The target was a cyclic diguanosine monophosphate-binding protein from Gammaproteobacteria.

Target sequence: MSDDRRRFSRIPFDAPVMLSGDNWHCQARLLDISLRGLLVIRPADWNPAYGKALVEARIELSPGCQIVMQIRLAHAEDDMLGFLCEHIDLDSISHLRRLVALNLGDEALLERELGALL

Starting nanobody, numbered sequentially along the chain: EVQLQESGGGLVQAGGSLRLSCAASGSTFRIYRMGWYRQAPGKQREVVAVIHSNGTIIYVDSVKGRFTISRDNAKNTVYLQMNSLKPEDTAVYYCNVQLDSPEFRREWGKGTLVTVSS

Predicted complex (target, then binder):
């Protein structure tokens, strides 16, 4: 079929992720993250209705250092939720860029992936 | 094509131990994530423990400290050492591998039954 879909390097990373929307929030556990999105273990209090609208994800890398994304549910399989990143602010993309760079060790690949987002 | 062969399930008394094995075979492939999922009667299949290519290991909280995942890269085999087993660990345990390919293909084993009697 089509092989044109871009690939973004996935970084396995175990961290809490706060998911929130209009009048709700729940905490998930990160399985991996990329410049394009993230995969989490479904929270116990996840409601399928939450996945019908844009979700805010907050990933605390350390005290005072967060990645904040606006994400959309792309697939749910077993107890995993896969999200695609719709929007990310400049501070968060800087933190994500650093995380990816430390794990890839390939700055040129990172710059190419960042260019694909814009 | 990748095939998964699980072994090591069985009947054990509460407090006992079992070791599960899952060997991946087939054409040359790179593994991104490999590990164990389980499905208890009437429940959704859930992640138990996974190990990623970069060494990141994730356990579900209910098994932390009791289960240990490990791998033998030369054999493309993952192991799950299950200690201090409880009746609530009773389930069919499935091996899963996520390949590091453009399609991000996942392959499932047939499952091995673990029954923990009180």
């Amino acid at each position: 079929m089509s092989d044109d879909r871009r690939r973004f390097s996935r970084i396995p990373f175990d961290a809490p992720v706060m998911l929130s929307g209009d009048n709700w929030h729940c905490q998930a556990r990160l399985l991996d993250i990329s410049l394009r999105g993230l995969l989490v273990i479904r929270p116990a209090d996840w409601n399928p209705a939450y996945g019908k609208a844009l979700v805010e994800a907050r990933i605390e890398l350390s005290p005072g250092c967060q990645i904040v994304m606006q994400i959309r549910l792309a697939h749910a399989e077993d107890d995993m939720l896969g999200f695609l990143c719709e929007h990310i602010d400049l501070d968060s993309i800087s933190h994500l860029r650093r995380l990816v760079a430390l794990n890839l060790g390939d700055e040129a690949l990172l710059e190419r992936e960042l260019g694909a987002l814009l | 094509e990748v095939q998964l062969q699980e072994s090591g399930g069985g009947l054990v008394q509460a407090g006992g131990s079992l070791r599960l094995s899952c060997a991946a075979s087939g054409s040359t492939f790179r593994i991104y994530r490999m590990g164990w999922y389980r499905q208890a009667p009437g429940k959704q299949r859930e992640v138990v423990a996974v190990i990623h290519s970069n060494g990141t290991i994730i356990y579900v909280d209910s098994v932390k400290g009791r289960f240990t995942i490990s791998r033998d890269n030369a054999k493309n085999t993952v192991y799950l050492q299950m200690n201090s087993l409880k009746p609530e660990d009773t389930a069919v345990y499935y091996c899963n591998v996520q390949l590091d390919s453009p399609e991000f293909r996942r392959e499932w084993g047939k499952g091995t039954l673990v029954t923990v009697s009180s």

All structures and effects on binding described here were computed rather than measured.

## Mutant 1: position 32

The first edit changed the binder's Tyr32, in CDR1, to Gly. The tyrosine lay against the target's Arg10 and Pro12 and hydrogen-bonded to its Asp32. Of the two designs, the starting one was predicted to bind far better, and it remained the running best. The mutant could not be placed reliably, probably because glycine supplies neither the ring's surface nor its hydroxyl.

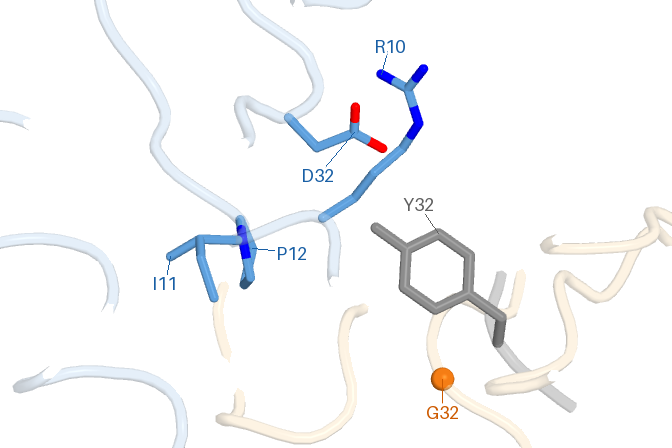
Tyr32 to Gly near the target's Arg10, Pro12 and Asp32, with the old side chain gray, the new one orange and target residues blue. These views use one predicted model apiece and draw its polar contacts as dashes; a bond that most other predictions lack is treated as absent in the text.

## Mutant 2: positions 33 and 59

The binder's Arg33 became Ser and Tyr59 became Glu. Arg33 formed a salt bridge with the target's Asp32, despite sitting near the like-charged Arg10, and the backbone of Tyr59 hydrogen-bonded to the target's Arg29. The model said these edits greatly weakened the interface. No dependable complex emerged. Losing the salt bridge was a plausible cause, though either edit could have been responsible.

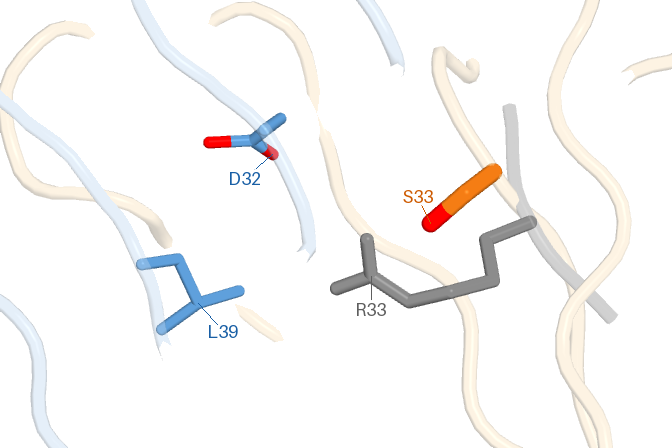
Arg33 to Ser, with the target's Asp32 and Leu39.

## Mutant 3: positions 58 and 104

Ile58 to Tyr in CDR2 was paired with Phe104 to Leu in CDR3. The isoleucine touched the target's Asp14 and Leu31, and the phenylalanine rested on its Arg10. The predicted outcome was a large loss of affinity, with no trustworthy binding position. Tyrosine may have been too bulky, or leucine a poor substitute for a ring against arginine.

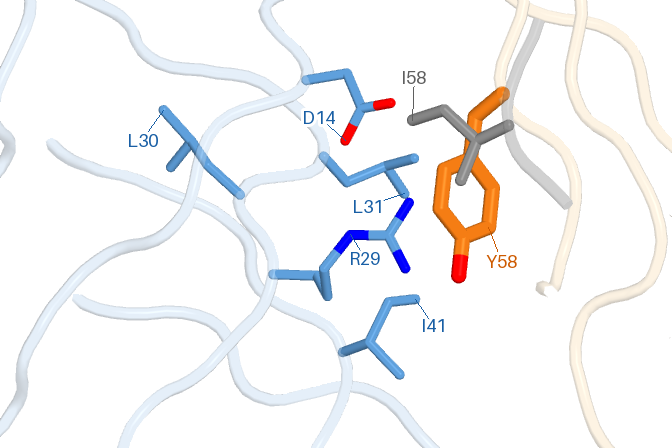
Ile58 to Tyr, with the target's Asp14, Arg29 and Leu31.

## Mutant 4: positions 33 and 103

The binder's Arg33, partner of the target's Asp32, became Leu, while Glu103, which had no consistent target contact, became Asp. The edits were expected to leave the binder far less able to bind. Its placement was uncertain. Leucine cannot pair with a carboxylate, making it the likelier culprit, although it was not tested alone.

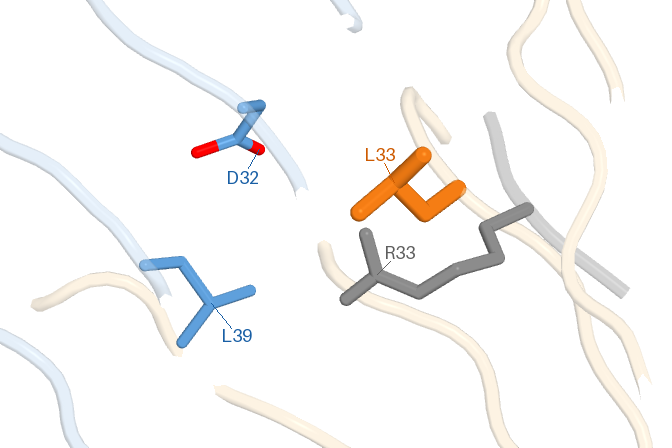
Arg33 to Leu, with the target's Asp32 and Leu39.

## Mutant 5: positions 58 and 104

The binder's Ile58, against the target's Asp14 and Leu31, became Val, and Phe104, against its Arg10, became Trp. Together the edits strengthened predicted binding, and this mutant became the running best.

Val58 kept both contacts and added the target's Arg29, while Trp104 stayed on Arg10. The binder's Thr56 gained contact with the target's Phe13, and Tyr59 lost its backbone hydrogen bond. A smaller residue at 58 may have let CDR2 settle closer, but the credit could not be divided between the edits.

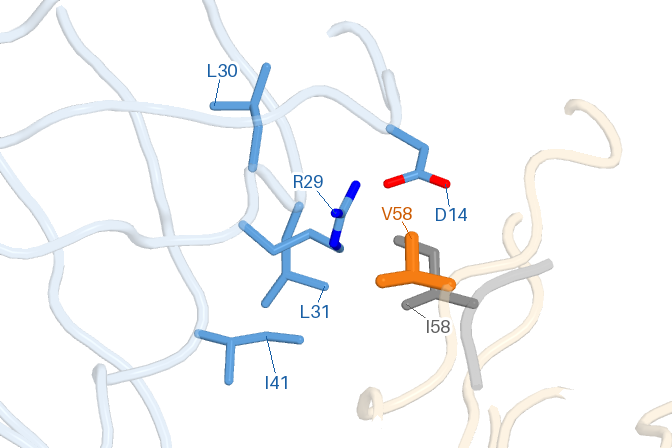
Ile58 to Val, with the target's Asp14, Arg29 and Leu31.

## Mutant 6: position 58

The binder's Val58, nestled among the target's Asp14, Arg29 and Leu31, became Asp. Between this mutant and the running best, the running best was by far the stronger predicted binder. The model found no convincing arrangement for the mutant. Although Arg29 offered a possible partner, a carboxylate probably fitted badly against greasy Leu31 and acidic Asp14.

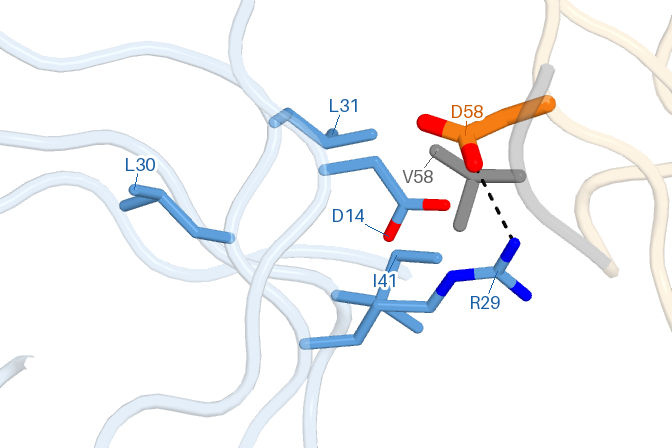
Val58 to Asp, with the target's Asp14, Arg29 and Leu31.

## Mutant 7: positions 57 and 102

The binder's Ile57 became Tyr and Pro102 became Arg. The old residues only grazed the target's Asp14 and Arg7, respectively. According to the model, the pair weakened the interface, so it was dropped.

Tyr57 remained marginal, Arg102 lay against Arg7, and the binder's Trp104 reached the target's Leu39, His75 and Gly82. However, the binder's Gln44 lost a hydrogen bond to the target's Arg42, and Thr56 left Phe13. Charge repulsion or the loss of proline's rigidity may have outweighed the added contacts.

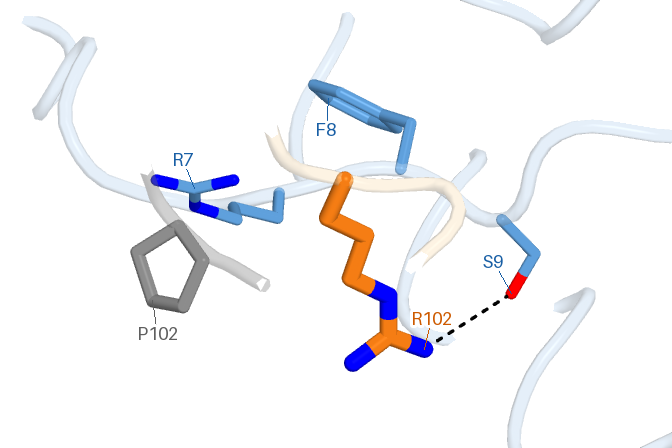
Pro102 to Arg near the target's Arg7, Phe8 and Ser9, with the old binder laid onto the new pose.

## Mutant 8: positions 32 and 104

Tyr32 to Asn came with Trp104 to Gln. Both binder rings touched the target's Arg10, and Tyr32 also engaged its Pro12 and Asp32. The prediction was a steep fall in affinity, and the complex could not be modelled with confidence. Amides can hydrogen-bond, but they probably could not replace the broad aromatic faces around Arg10.

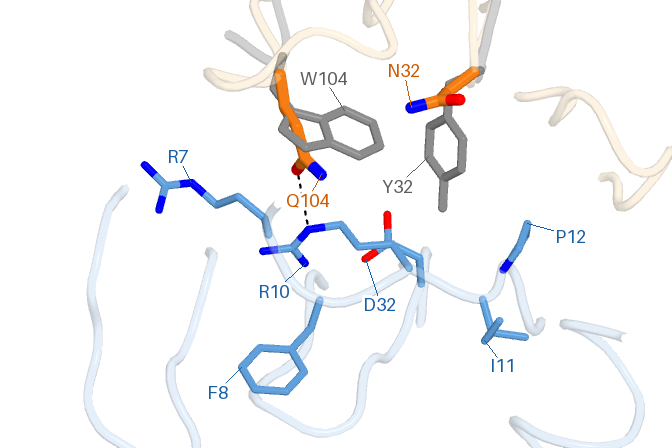
Tyr32 to Asn and Trp104 to Gln, with the target's Arg7, Arg10, Pro12 and Asp32.

## Mutant 9: position 54

The binder's Asn54, which rested on the target's Pro12 from CDR2, became Asp. This edit was thought to leave the binder better able to bind, and it joined the running best.

Asp54 still touched Pro12, and the only new contact was a distant one, between the binder's Gln44 and the target's Arg42. The contacts did not explain the gain. Negative charge may have suited the target's arginine-rich N-terminal stretch, but no new salt bridge appeared.

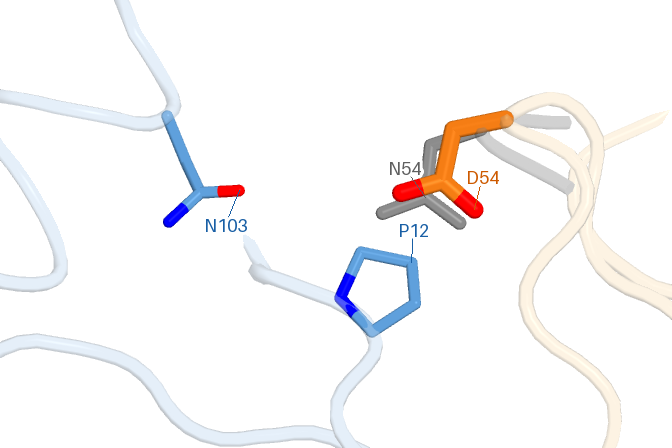
Asn54 to Asp, with the target's Pro12 and Asn103.

## Mutant 10: positions 58 and 59

The binder's Val58 became Tyr and Tyr59 became His. Val58 contacted the target's Asp14, Arg29 and Leu31, whereas Tyr59 merely brushed Arg29 and Ile41. The edits sharply weakened predicted binding and were discarded.

Tyr58 traded all three contacts for the target's Ile41, and His59 held none. The binder's Asp61 lost its salt bridge to Arg29, and Gln44 parted from Arg42. The large ring apparently could not sit where valine had, though His59 may have contributed.

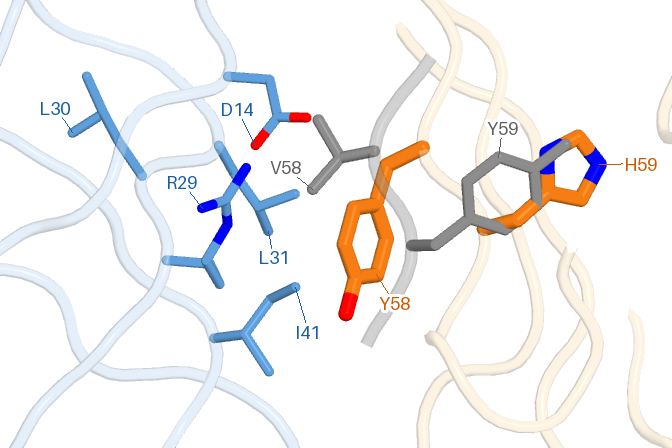
Val58 to Tyr and Tyr59 to His, with the target's Asp14, Arg29, Leu31 and Ile41.

## Mutant 11: positions 33 and 58

Arg33 to Lys altered the binder's partner for the target's Asp32, and Val58 to His altered its contact with Asp14, Arg29 and Leu31. Of the two designs, the running best was predicted to bind much better. The mutant had no well-defined placement. Lysine keeps the charge but lacks arginine's forked hydrogen-bonding group, and histidine put another ring at 58, so either could have hurt.

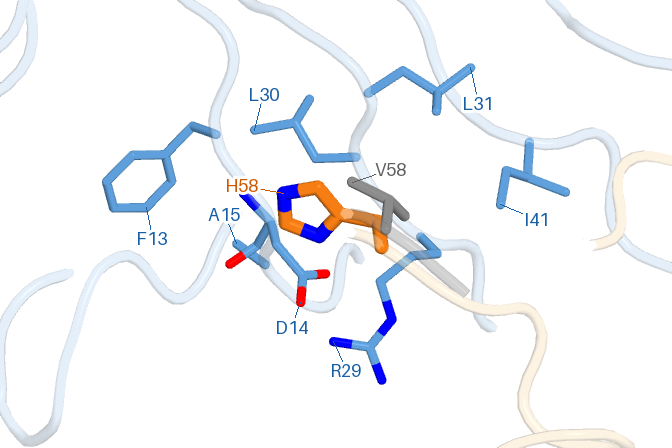
Val58 to His near the target's Asp14, Arg29 and Leu31, with the mutant laid onto the earlier design's pose.

## Mutant 12: position 59

The binder's Tyr59, in only glancing contact with the target's Arg29 and Ile41, became Phe. The model said this weakened the interface, and the tyrosine was kept. Phe59 made no lasting target contact, and the binder's Gln44 no longer lay against the target's Arg42. The hydroxyl seemed to matter, but these contacts did not reveal why.

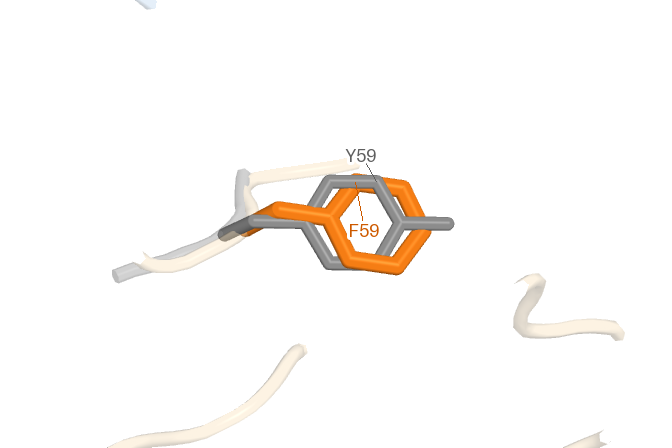
Tyr59 to Phe, with no target residue close enough to be drawn.

## Mutant 13: positions 59 and 103

Tyr59 to Phe was now combined with Glu103 to Tyr. The binder's Tyr59 skimmed the target's Arg29 and Ile41, while Glu103 had no regular partner. The predicted result was a large loss of affinity.

Neither new residue engaged the target consistently. The binder shifted, separating its Tyr32 from the target's Arg10 and its Gln44 from Arg42. Because Phe59 alone cost less, Tyr103 probably added to the damage, perhaps by removing negative charge near the target's arginines.

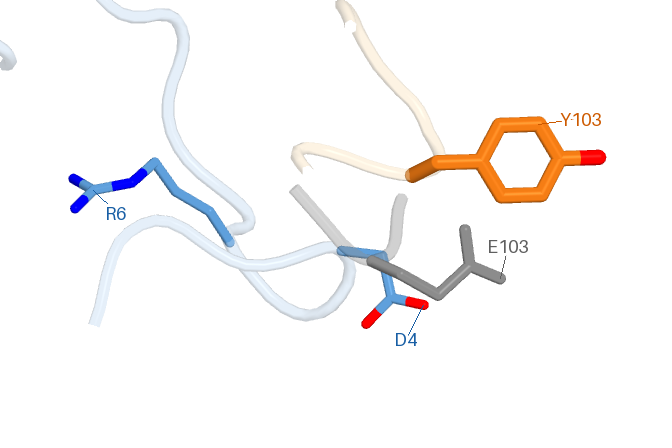
Glu103 to Tyr, with the target's Asp4 and Arg6.

## Mutant 14: positions 98 and 104

In CDR3, Gln98 became Glu and Trp104 reverted to Phe. The glutamine had no stable target contact, and the tryptophan lay on the target's Arg10. The mutant was expected to be better able to bind, and it became the running best.

Glu98 formed a salt bridge with Arg10, and Phe104 maintained the aromatic contact, although the binder's Gln44 lost touch with the target's Arg42. The new charge pair was an appealing explanation, especially with the binder's positive Arg33 also near Arg10, but neither edit was tested alone.

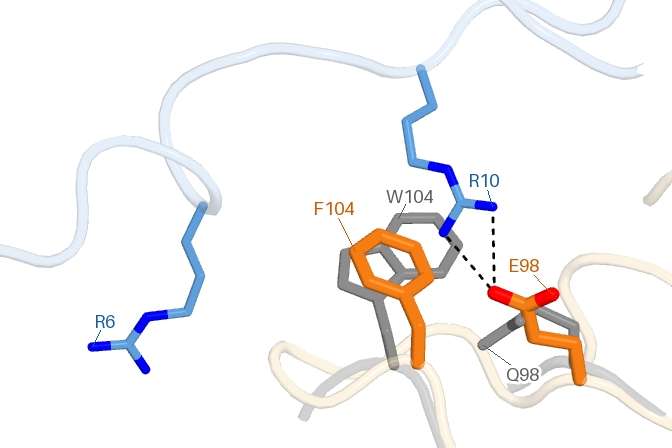
Gln98 to Glu and Trp104 to Phe, with the target's Arg6 and Arg10.

## Mutant 15: positions 32 and 50

The binder's Tyr32 became Trp and Val50 became Leu. Tyr32 covered the target's Arg10 and Pro12 and hydrogen-bonded to its Asp32, while Val50 just reached Leu31. These edits greatly weakened predicted binding and were not retained.

Trp32 kept both surface contacts but lost the hydrogen bond, and Leu50 pressed against Leu31. The binder's Tyr37 and Tyr59 gained hydrogen bonds, while its Val47, Thr56 and Val58 each lost a contact. The missing hydroxyl or the extra bulk may have unsettled the fit.

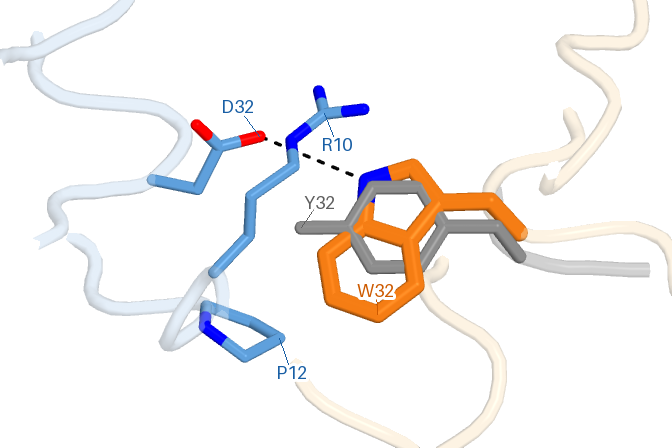
Tyr32 to Trp, with the target's Arg10, Pro12 and Asp32.

## Mutant 16: positions 56 and 58

The binder's Thr56, against the target's Pro12 and Phe13, became Leu, and Val58, against its Asp14, Arg29 and Leu31, returned to Ile. The better predicted binder of the two was the running best.

Leu56 preserved threonine's contacts, but Ile58 lost Arg29. The binder's Tyr59 regained its backbone hydrogen bond, and Val47 left the target's Asp79. This partly reversed the changes in mutant 5, consistent with a preference for valine, though Leu56 could have shared the blame.

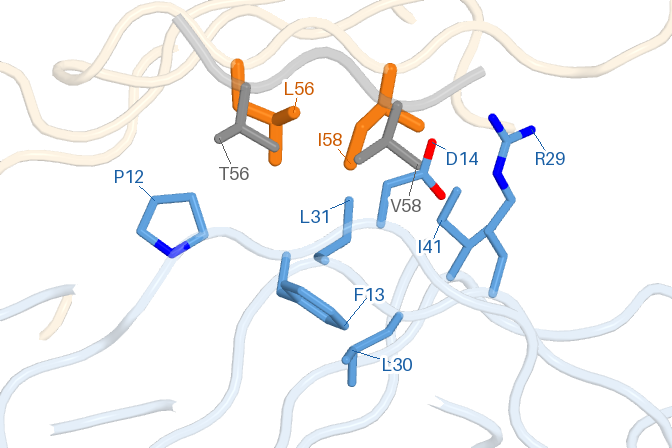
Thr56 to Leu and Val58 to Ile, with the target's Pro12, Phe13, Asp14, Arg29 and Leu31.

## Mutant 17: positions 33 and 57

The binder's Arg33, salt-bridged to the target's Asp32, became Gly, and Ile57, at the fringe of its Asp14, became Val. The model indicated a much weaker interface and could not settle on a complex. Removing the arginine side chain seemed a likelier cause than trimming a peripheral isoleucine.

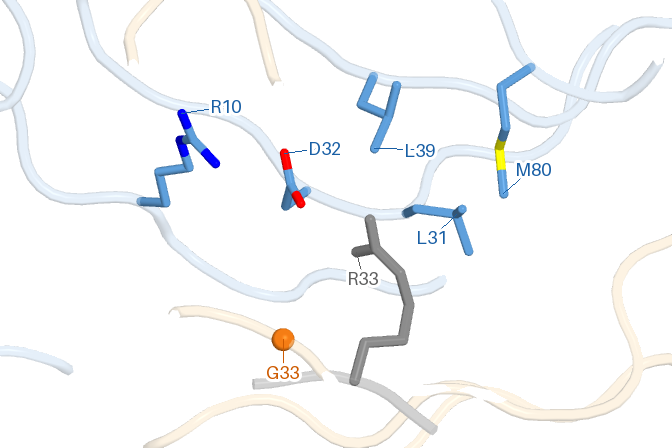
Arg33 to Gly, with the target's Arg10, Leu31 and Asp32.

## Mutant 18: position 50

The binder's Val50, in light contact with the target's Leu31, became Asp. The predicted outcome was a major loss of affinity, with no credible binding position. Even a light contact can occupy a sheltered spot, and burying a charge beside leucine was probably costly.

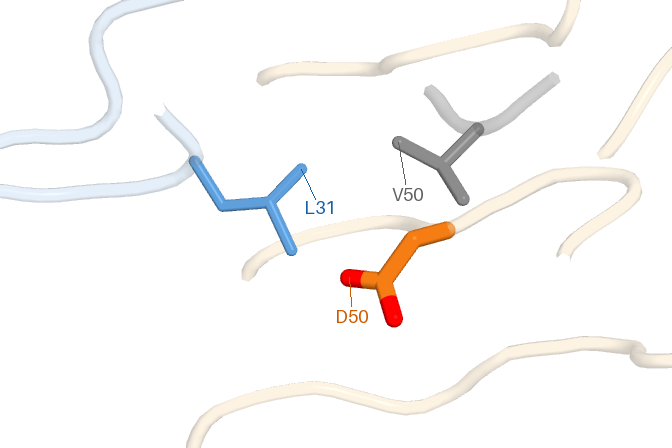
Val50 to Asp, with the target's Leu31.

## Mutant 19: positions 33 and 58

The binder's Arg33, paired with the target's Asp32, became Leu, and Val58, among its Asp14, Arg29 and Leu31, became His. The mutant was thought to be far less able to bind, and its placement was unreliable. Losing the salt bridge and crowding position 58 were both plausible causes.

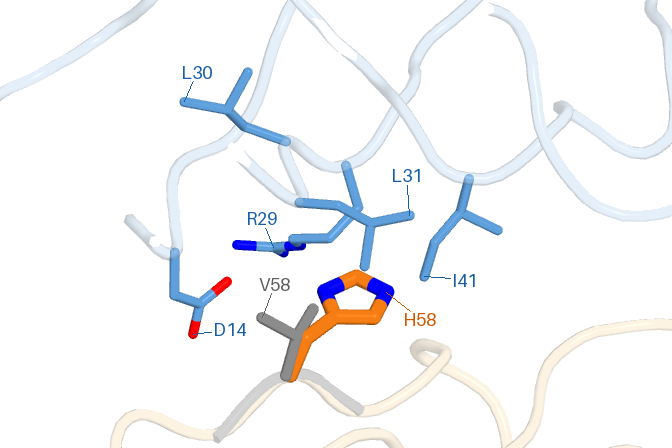
Val58 to His near the target's Asp14, Arg29 and Leu31, with the mutant laid onto the earlier design's pose.

## What the predictions favor

The best design overall was mutant 14, which differed from the start by Asn54 to Asp, Ile58 to Val and Gln98 to Glu. It was predicted to bind far better than the starting nanobody, with moderate confidence in the modelled interface.

Final sequence: EVQLQESGGGLVQAGGSLRLSCAASGSTFRIYRMGWYRQAPGKQREVVAVIHSDGTIVYVDSVKGRFTISRDNAKNTVYLQMNSLKPEDTAVYYCNVELDSPEFRREWGKGTLVTVSS

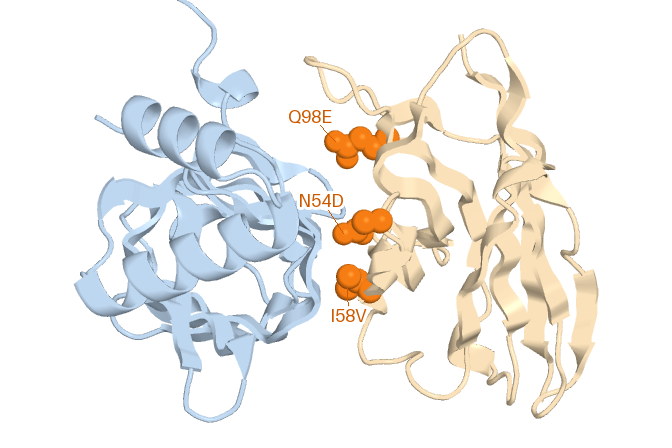
The whole final complex, with the target pale blue, the binder pale orange and side chains that differ from the start as orange spheres.

Around the target's Arg10, Pro12 and Asp32, the predictions favored a binder with tyrosine at 32, offering both ring and hydroxyl, and arginine at 33 for the salt bridge. Every replacement of Arg33 fared badly, though each came with a second edit. The best design also met Arg10 with a carboxylate at 98 and an aromatic ring at 104, and Pro12 with Asp54.

Near the target's Leu31, the predictions favored small, nonpolar valines at binder positions 50 and 58, with tyrosine retained at 59. The binder's Tyr37, Val47, His52, Asp61 and Arg106 also carried contacts, the last two through salt bridges, but were never edited.

The changes to avoid, by these predictions, were acids beside the target's Leu31, rings at binder position 58, and loss of either binder partner of the target's Asp32.